Interviewer: What is the target?

Designer: Bacterial peptide deformylase, the enzyme that removes the formyl group from newly made proteins. The binder is a nanobody. Every structure and binding outcome here comes from computation, not experiment.

Interviewer: Here is the target sequence: MKVLTTPHPFLRHTAKPINQLTTKTIREALQMIDTLKQARDPEGVGLAATQVGLDKRIFILLKPDKQATIYINPQIITTSKLTTSQKYPQDQDRPLEGCLSIPRIWGFVDRPYRIKARYQTFNSDQSNPTLTTVTKTLEGFRAIAFQHETDHLNGILFTDHILKQNGTILKETPSGLQPIKPELLLS

And the starting nanobody: EVQLVESGGGLVQPGGSLRLSCAASGRTFNIYNMGWFRQAPGQEREFVALISRGDGDADYSDSAKGRFTISRDNAKNTVYLQMNSLKPEDTGVYFCAAELGVIAYIRYWGQGTQVTVSS

This is the structural model for those sequences.
């Protein structure tokens, strides 16, 4: 699949819930996994369906061993008062967000540090997979990733949060990550 | 931006042990997930182990589980790979990797250290 980049208007779409697991939906999820695994410069960890032009509430996260988890109809049930900027008060310790749909752009986003998440999933290795519901408390990097990918399904980019928070947008340069003016950001 | 230097490779007999080290410089070490990958001649580079920043949760490939242990020392800016019960199939160049980011990452590579398991 082709990863859409800013300012493509489909990145602003609100994806539709999945009511049943169809053969087409399974195939699309598998294609998203392949697309994410093949991403280079940057390497991909997460991919939402809207980033590949699919109007479905699906996202994929990869583990370090490249095993994929499929997230369907993800919901954030509760969020902590503790935020990532409070947990990581120094920028050099803060998780850095990037996105396959916004090449060369990075930044720190202040988010709830801990969330209670609910989603559906299926095992793509099974010949007749069925949806199962998972409710799980996530924190740190996992909570950030879940929130980032859920935002994509609502047409929200991580850079939207940075701008609202009066944060810094960083761009890759030959000399490293450098701040840029918000006016240079494609959205 | 980060520079990575591996050491500790060498020739070892089957069933032996080696400890690899990777020293990081340039940026604050604790912001990186740190990992080890390996490449045998004529093969693609494959994942061996990763240790996350923060709490240091470790993940292993199927071939490494139970034999290899990844650890990190943030005070020394160093990641280690303890390799036990080595097999000829473990022969290859072992690369240190540093990963910056959460949902996408910039990956930096070391130059590699040779590990040879042969009688």
């Amino acid at each position: 699949m082709k990863v859409l980049t800013t300012p493509h208007p489909f990145l602003r779409h609100t994806a539709k819930p999945i009511n049943q697991l169809t053969t087409k939906t399974i195939r699309e999820a598998l294609q998203m996994i392949d697309t994410l695994k093949q991403a280079r410069d940057p390497e991909g960890v997460g991919l939402a369906a809207t980033q590949v032009g699919l109007d479905k509430r699906i996202f994929i996260l990869l583990k370090p061993d490249k095993q994929a988890t499929i997230y369907i109809n993800p919901q954030i049930i509760t969020t902590s008062k503790l935020t990532t900027s409070q947990k990581y008060p120094q920028d050099q310790d803060r998780p850095l967000e990037g996105c396959l749909s916004i090449p060369r752009i990075w930044g720190f986003v202040d988010r709830p540090y801990r969330i209670k998440a609910r989603y559906q999933t299926f095992n793509s290795d099974q010949s007749n997979p069925t949806l199962t519901t998972v409710t799980k408390t996530l924190e740190g990097f996992r909570a950030i990733a879940f929130q980032h990918e859920t935002d994509h399904l609502n047409g929200i980019l991580f850079t939207d949060h940075i701008l609202k928070q009066n944060g810094t947008i960083l761009k890759e340069t030959p000399s490293g990550l450098q701040p840029i003016k918000p006016e240079l950001l494609l959205s | 931006e980060v520079q990575l230097v591996e050491s500790g490779g060498g020739l070892v007999q089957p069933g032996g042990s080696l400890r690899l080290s990777c020293a990081a410089s340039g940026r604050t070490f604790n912001i990186y997930n740190m990992g080890w990958f390996r490449q045998a001649p004529g093969q693609e580079r494959e994942f061996v182990a990763l240790i996350s920043r923060g709490d240091g949760d470790a993940d292993y490939s199927d071939s490494a589980k139970g034999r290899f242990t990844i650890s990190r020392d943030n005070a020394k800016n160093t990641v280690y790979l303890q390799m036990n019960s080595l097999k000829p199939e473990d022969t290859g160049v072992y690369f240190c990797a540093a990963e910056l980011g959460v949902i996408a990452y910039i990956r930096y590579w070391g130059q590699g250290t040779q590990v040879t398991v042969s009688s």

Where do they meet?

Designer: Numbering each chain sequentially, with no antibody scheme, the nanobody's CDR3 lies between target loops around Val45 and Leu96, reaching the helix bearing Ala145 and His148. CDR1 and CDR2 approach the target's Asp93, while CDR2 and the framework meet its Pro64.

Interviewer: What happens with phenylalanine in place of the binder's Tyr105?

Designer: The mutation is predicted to be harmless, with no gain. Both rings lie against the target's Glu43 and Val45, and the backbone hydrogen bond to Glu43 persists, so the hydroxyl seems dispensable. The starting design remains the current lead.

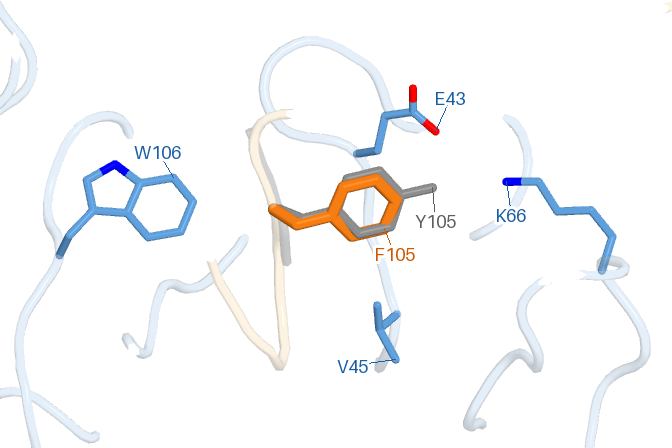
Phenylalanine in place of Tyr105 near the target's Glu43 and Val45, with the old side chain gray, the new one orange and target residues blue. Dashes in these pictures mark polar contacts in a single prediction; a bond that most other predictions lack is treated as absent in the text.

Interviewer: And tyrosine in place of Gly101 in CDR3?

Designer: This mutant is expected to be a much weaker binder. Glycine only grazes the target's Leu96, Trp106 and Phe141, and with tyrosine the complex cannot be modelled reliably. The loop may need glycine's small size or flexibility.

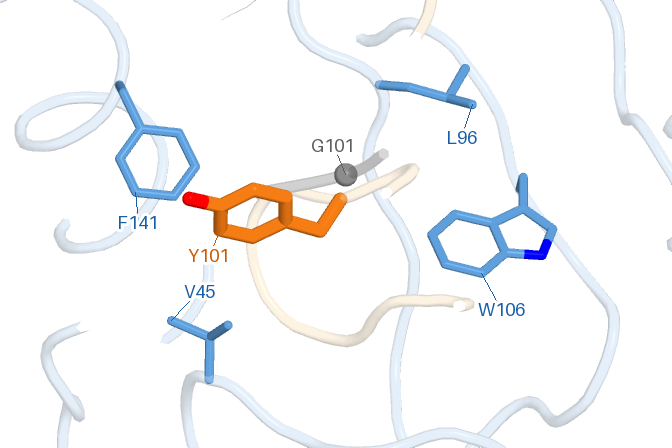
Tyrosine in place of Gly101, with the target's Leu96, Trp106 and Phe141.

Interviewer: What about isoleucine in place of the binder's Leu50, glutamate in place of Asp59 and methionine in place of Tyr105?

Designer: They come out level in the prediction and are not kept. Positions 50 and 59 still touch the target's Pro64, and the glutamate adds a salt bridge to its Arg142. Methionine keeps the backbone bond and the contact with target Val45, but no longer rests against Glu43. Gains and losses may cancel.

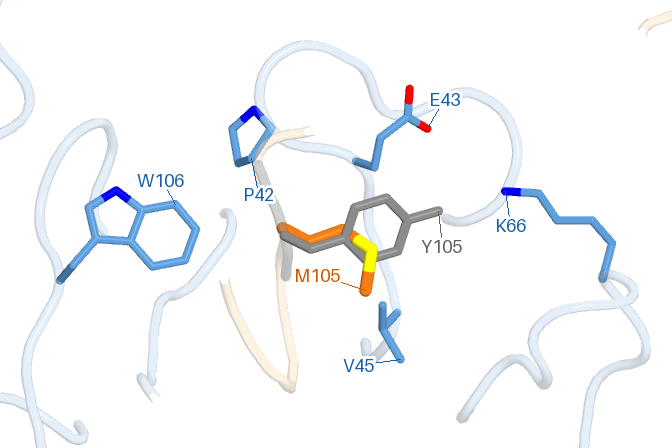
Methionine in place of Tyr105, with the target's Glu43 and Val45.

Interviewer: How does tyrosine fare in place of Arg107 in CDR3?

Designer: It is expected to reduce affinity. Arginine forms a salt bridge with the target's Glu43, which neutral tyrosine cannot do. That is a plausible cause, though the mutant's placement is uncertain.

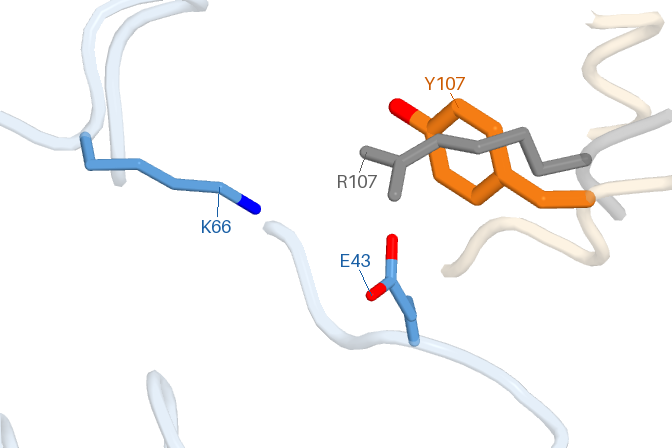
Tyrosine in place of Arg107, with the target's Glu43 and Lys66.

Interviewer: Take isoleucine in place of the binder's Arg27, with tryptophan in place of Ala104.

Designer: The pair comes out far behind in the prediction. Arg27 merely brushes the target's Leu177, while Ala104 sits against its Pro42. Tryptophan may be too bulky there, but there is no dependable model, and neither mutation appears alone.

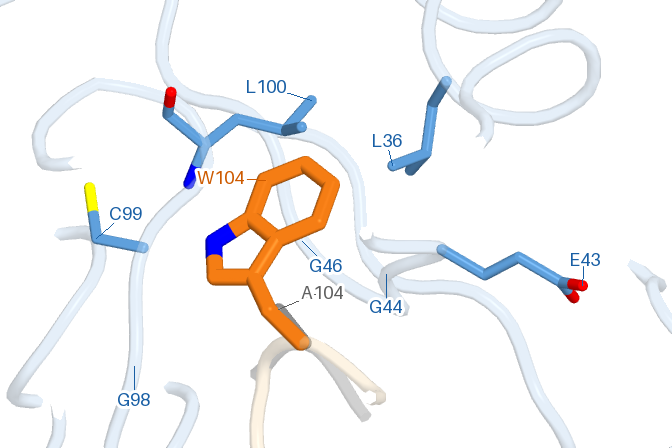
Tryptophan in place of Ala104, with the target's Gly44, Gly98, Cys99 and Leu100.

Interviewer: And aspartate in place of the binder's Leu50, alanine in place of Gly101 and serine in place of Ile103?

Designer: Together they are computed to be strongly unfavorable, and no trustworthy arrangement emerges. Leu50 normally meets the target's Pro64, and Ile103 nestles among its Gly46, Glu97, Ala145 and His148. Polar replacements could sacrifice both hydrophobic contacts, and alanine could crowd the loop. Their effects cannot be separated.

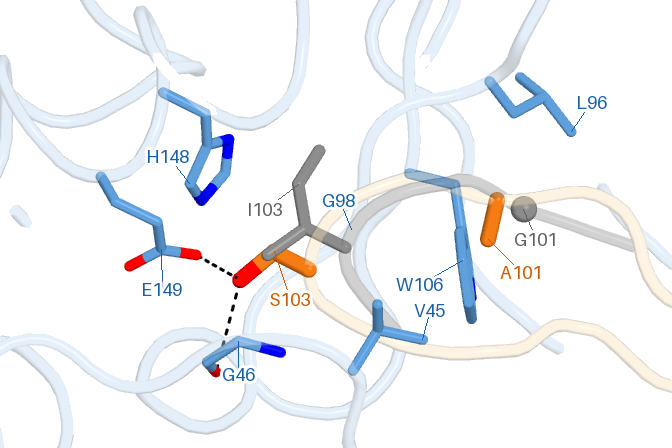
Serine in place of Ile103 and alanine in place of Gly101, with the target's Gly46, Leu96 and His148.

Interviewer: What of valine in place of the binder's Leu100, plus tyrosine in place of Arg107?

Designer: That mutant is expected to be a weaker binder. Its position is uncertain, but shorter valine might not reach the target's Leu96 as leucine does. The tyrosine is already unfavorable alone, so valine need not be responsible.

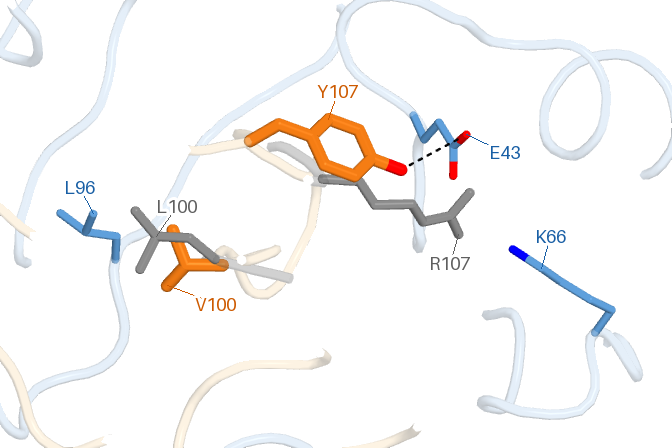
Valine in place of Leu100 and tyrosine in place of Arg107, with the target's Leu96 and Glu43.

Interviewer: What does glutamate do in place of Ser52 in CDR2?

Designer: It is expected to enhance affinity, and this mutant becomes the current lead. Serine has no consistent partner, whereas the longer glutamate reaches the target's Pro64. Its charge may suit the nearby Arg142, although no salt bridge appears. CDR3 also gains contacts with the target's Ala145 and Leu177, while CDR1 loses some with Gln92 and Asp93.

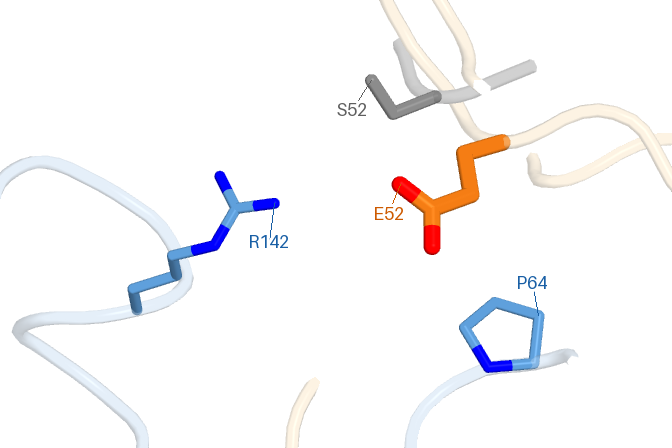
Glutamate in place of Ser52, with the target's Pro64 and Arg142.

Interviewer: Consider asparagine in place of the binder's Thr28, tyrosine in place of Gly101 and phenylalanine in place of Ile106.

Designer: The combination is predicted to be very harmful. In the current lead, Thr28 hydrogen-bonds to the target's Asp93, and Ile106 touches its Trp106, Glu172 and Leu177. The new contacts cannot be established, but tyrosine at 101 could account for the drop, given its result alone.

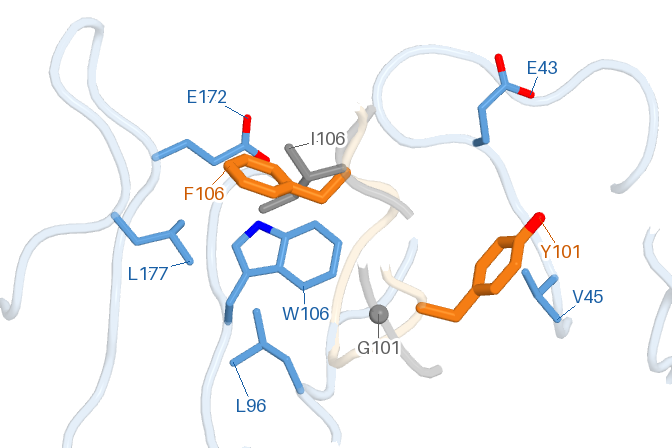
Phenylalanine in place of Ile106 and tyrosine in place of Gly101, overlaid on the earlier pose near the target's Leu96, Trp106 and Glu172.

Interviewer: How about alanine in place of the binder's Asn33, isoleucine in place of Val102 and phenylalanine in place of Tyr105?

Designer: Predicted affinity is essentially unchanged, so the current lead stays. Neither residue at 33 steadily touches the target. Isoleucine picks up the target's Glu97 but gives up Phe141 and Ala145, and phenylalanine keeps tyrosine's contacts. The binder's Ile103 also loses some packing.

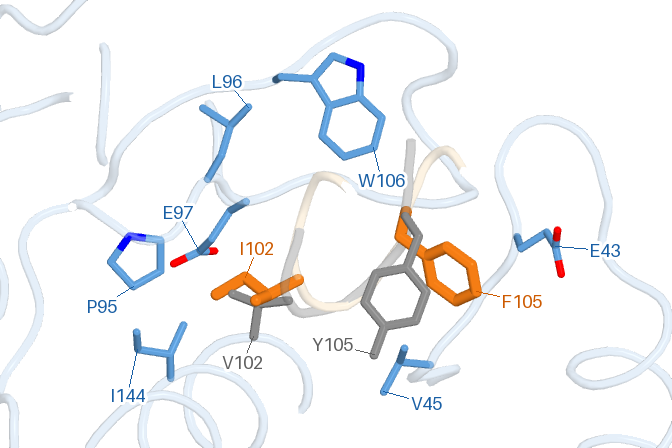
Isoleucine in place of Val102 and phenylalanine in place of Tyr105, with the target's Pro95, Glu97 and Val45.

Interviewer: And isoleucine in place of Val102 with phenylalanine in place of Tyr105, leaving the binder's Asn33 alone?

Designer: This comes out ahead in the prediction and becomes the current lead. Isoleucine reaches the target's Glu97 while retaining Pro95, Phe141 and Ile144, and adds a backbone hydrogen bond to Gly98. Phenylalanine adds contact with target Gly44. The extra carbon at 102 may fill the space better, though it is never tested alone. Alanine at 33 apparently cancels the benefit, perhaps by altering loop shape.

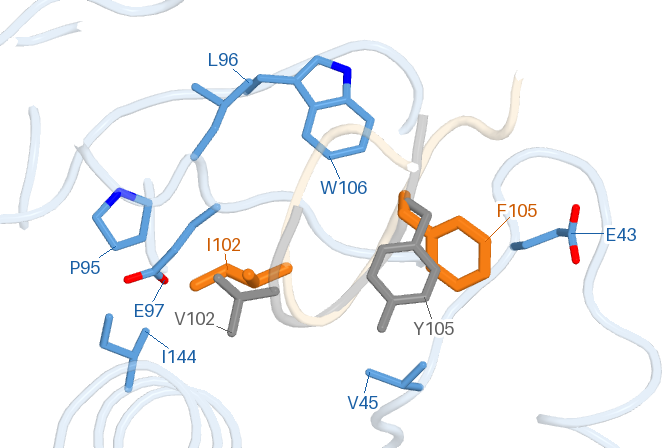
Isoleucine in place of Val102 and phenylalanine in place of Tyr105, with the target's Leu96, Ile144 and Glu43.

Interviewer: What about leucine in place of that Phe105?

Designer: It is computed to be neutral, and phenylalanine stays. Leucine loses side-chain contact with the target's Glu43 and Gly44 but keeps Val45 and the backbone bond. Hydrophobic cover for Val45 seems to matter more than a ring.

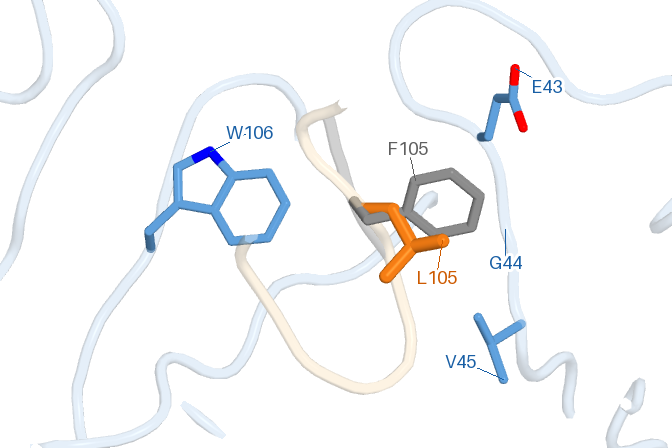
Leucine in place of Phe105, with the target's Glu43, Gly44 and Val45.

Interviewer: Now serine in place of the binder's Phe29, asparagine in place of Gly54 and threonine in place of Ile106?

Designer: This mutant is expected to be a much stronger binder and takes over as the current lead. Unlike glycine, asparagine engages the target, lying against Tyr88 and hydrogen-bonding to the Asp93 backbone. Threonine largely gives up isoleucine's contacts with the target's Trp106 and Glu172. Position 29 has no steady partner either way, yet neighboring CDR1 residues gain contacts with the target's Pro95, Leu96 and Gly176. Asparagine offers an appealing explanation, but the credit belongs to the set.

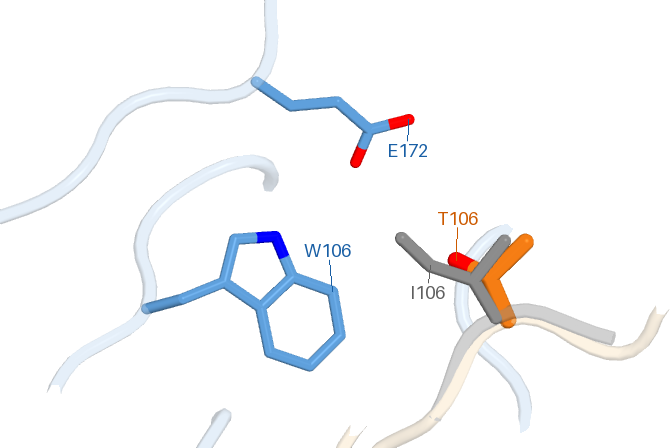
Threonine in place of Ile106, with the target's Trp106 and Glu172.

Interviewer: What follows from valine in place of the binder's Ile103 and serine in place of Phe105?

Designer: They are expected to reduce affinity sharply. Valine preserves the backbone bonds to the target's Val45 and Gly46 and still touches Ala145 and His148. Serine keeps its backbone bond but loses the packing against target Glu43 and Val45. That suggests uncovering Val45 is costly, although the smaller valine may contribute.

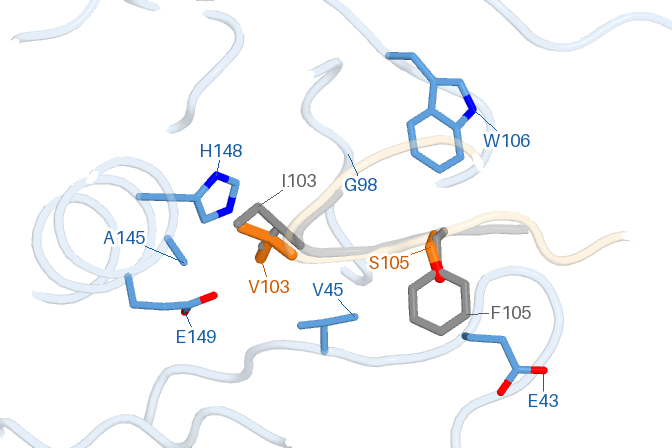
Valine in place of Ile103 and serine in place of Phe105, with the target's Val45, Ala145 and His148.

Interviewer: And aspartate in place of Asn30 in CDR1?

Designer: It is predicted to be harmless but no help, and is not adopted. The similarly shaped aspartate keeps the target's Leu96 and adds Leu177, neither of which can pair with its charge.

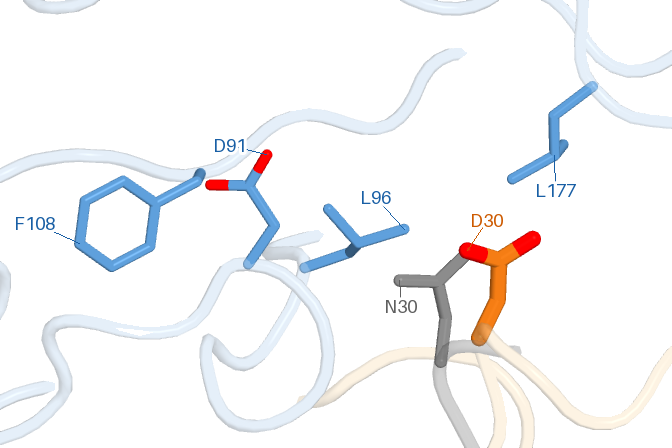
Aspartate in place of Asn30, with the target's Leu96 and Leu177.

Interviewer: How does tyrosine do in place of the binder's Arg27?

Designer: The prediction is a tie, so arginine stays. Tyrosine loses the hydrogen bond to the target's Ser175 backbone and the contact with Gly176, while the binder's Asn30 and Leu100 pick up target Leu177. Arginine's contacts appear replaceable.

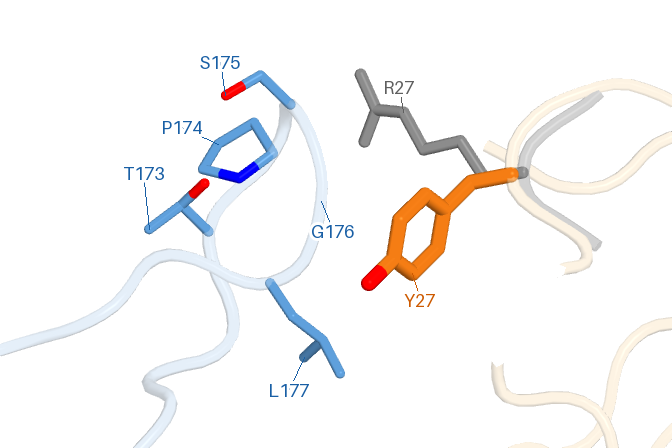
Tyrosine in place of Arg27, with the target's Ser175, Gly176 and Leu177.

Interviewer: What about glutamine in place of the binder's Arg27, with histidine in place of Arg107?

Designer: This pair is computed to be unfavorable. Glutamine keeps the bond to the target's Ser175 but loses Gly176. Histidine, usually uncharged, trades the salt bridge with target Glu43 for a hydrogen bond. Since position 27 tolerates tyrosine and 107 does not, the lost charge is the likelier cause.

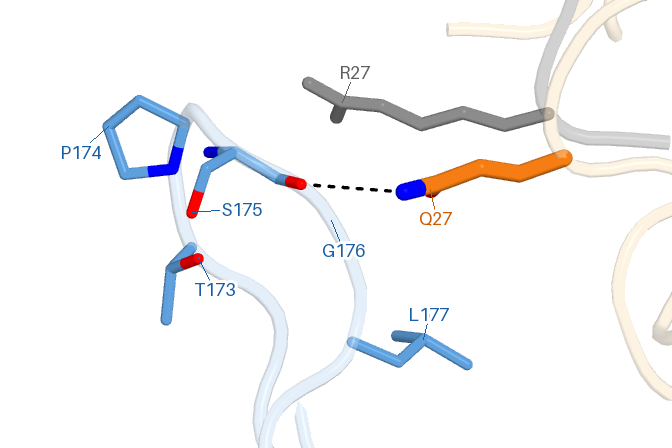
Glutamine in place of Arg27, with the target's Ser175 and Gly176.

Interviewer: And tryptophan in place of the binder's Asp55, with tyrosine in place of its Leu100?

Designer: The mutant comes out behind in the prediction. Tryptophan touches the target's Tyr88 but loses aspartate's hydrogen bond to it. Tyrosine meets the target's Leu96 and Leu177 instead of Trp106, and the binder's Ile103 loses its backbone bond to target Gly46. The added bulk may displace CDR3, but either mutation could be responsible.

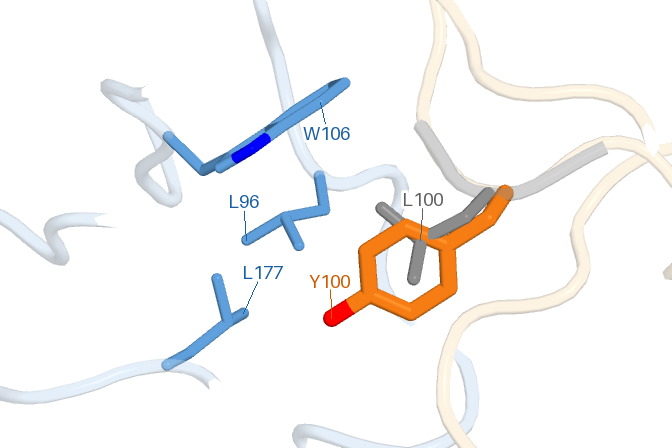
Tyrosine in place of Leu100, with the target's Leu96, Trp106 and Leu177.

Interviewer: Which design is best overall?

Designer: The current lead, carrying Ser29, Glu52, Asn54, Ile102, Phe105 and Thr106. It is expected to be a much stronger binder than the start, and its interface is modelled with confidence.

Its sequence is: EVQLVESGGGLVQPGGSLRLSCAASGRTSNIYNMGWFRQAPGQEREFVALIERNDGDADYSDSAKGRFTISRDNAKNTVYLQMNSLKPEDTGVYFCAAELGIIAFTRYWGQGTQVTVSS

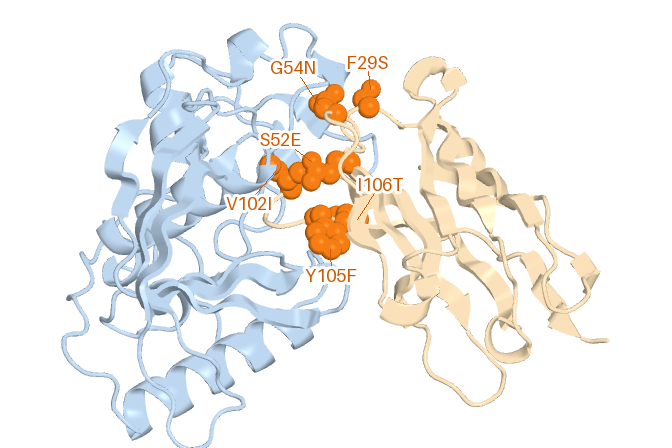
The final complex, with the target pale blue, the binder pale orange and side chains that differ from the start as orange spheres.

Interviewer: So what does this target want from a binder?

Designer: The predictions favor a CDR3 whose backbone hydrogen-bonds to the target's Glu43, Val45, Gly46, Leu96 and Gly98. Along that loop, they favor glycine at 101, isoleucines at 102 and 103 against the target's helix, a small residue at 104, a sizable hydrophobic side chain at 105 over target Val45, and arginine at 107 for target Glu43.

In CDR2, they favor glutamate at 52, which ends up against the target's Phe141. The best design also has polar residues at 53 to 55 bonding to the target's Gln92, Asp93 and Tyr88, though their individual worth is untested. Binder positions 27 and 30 look more forgiving.

They argue against tyrosine at 101 and losing the charge at 107. Less certainly, because these mutations come in groups, they discourage removing Asn33, adding bulk at 104 and putting serine at 103 or 105.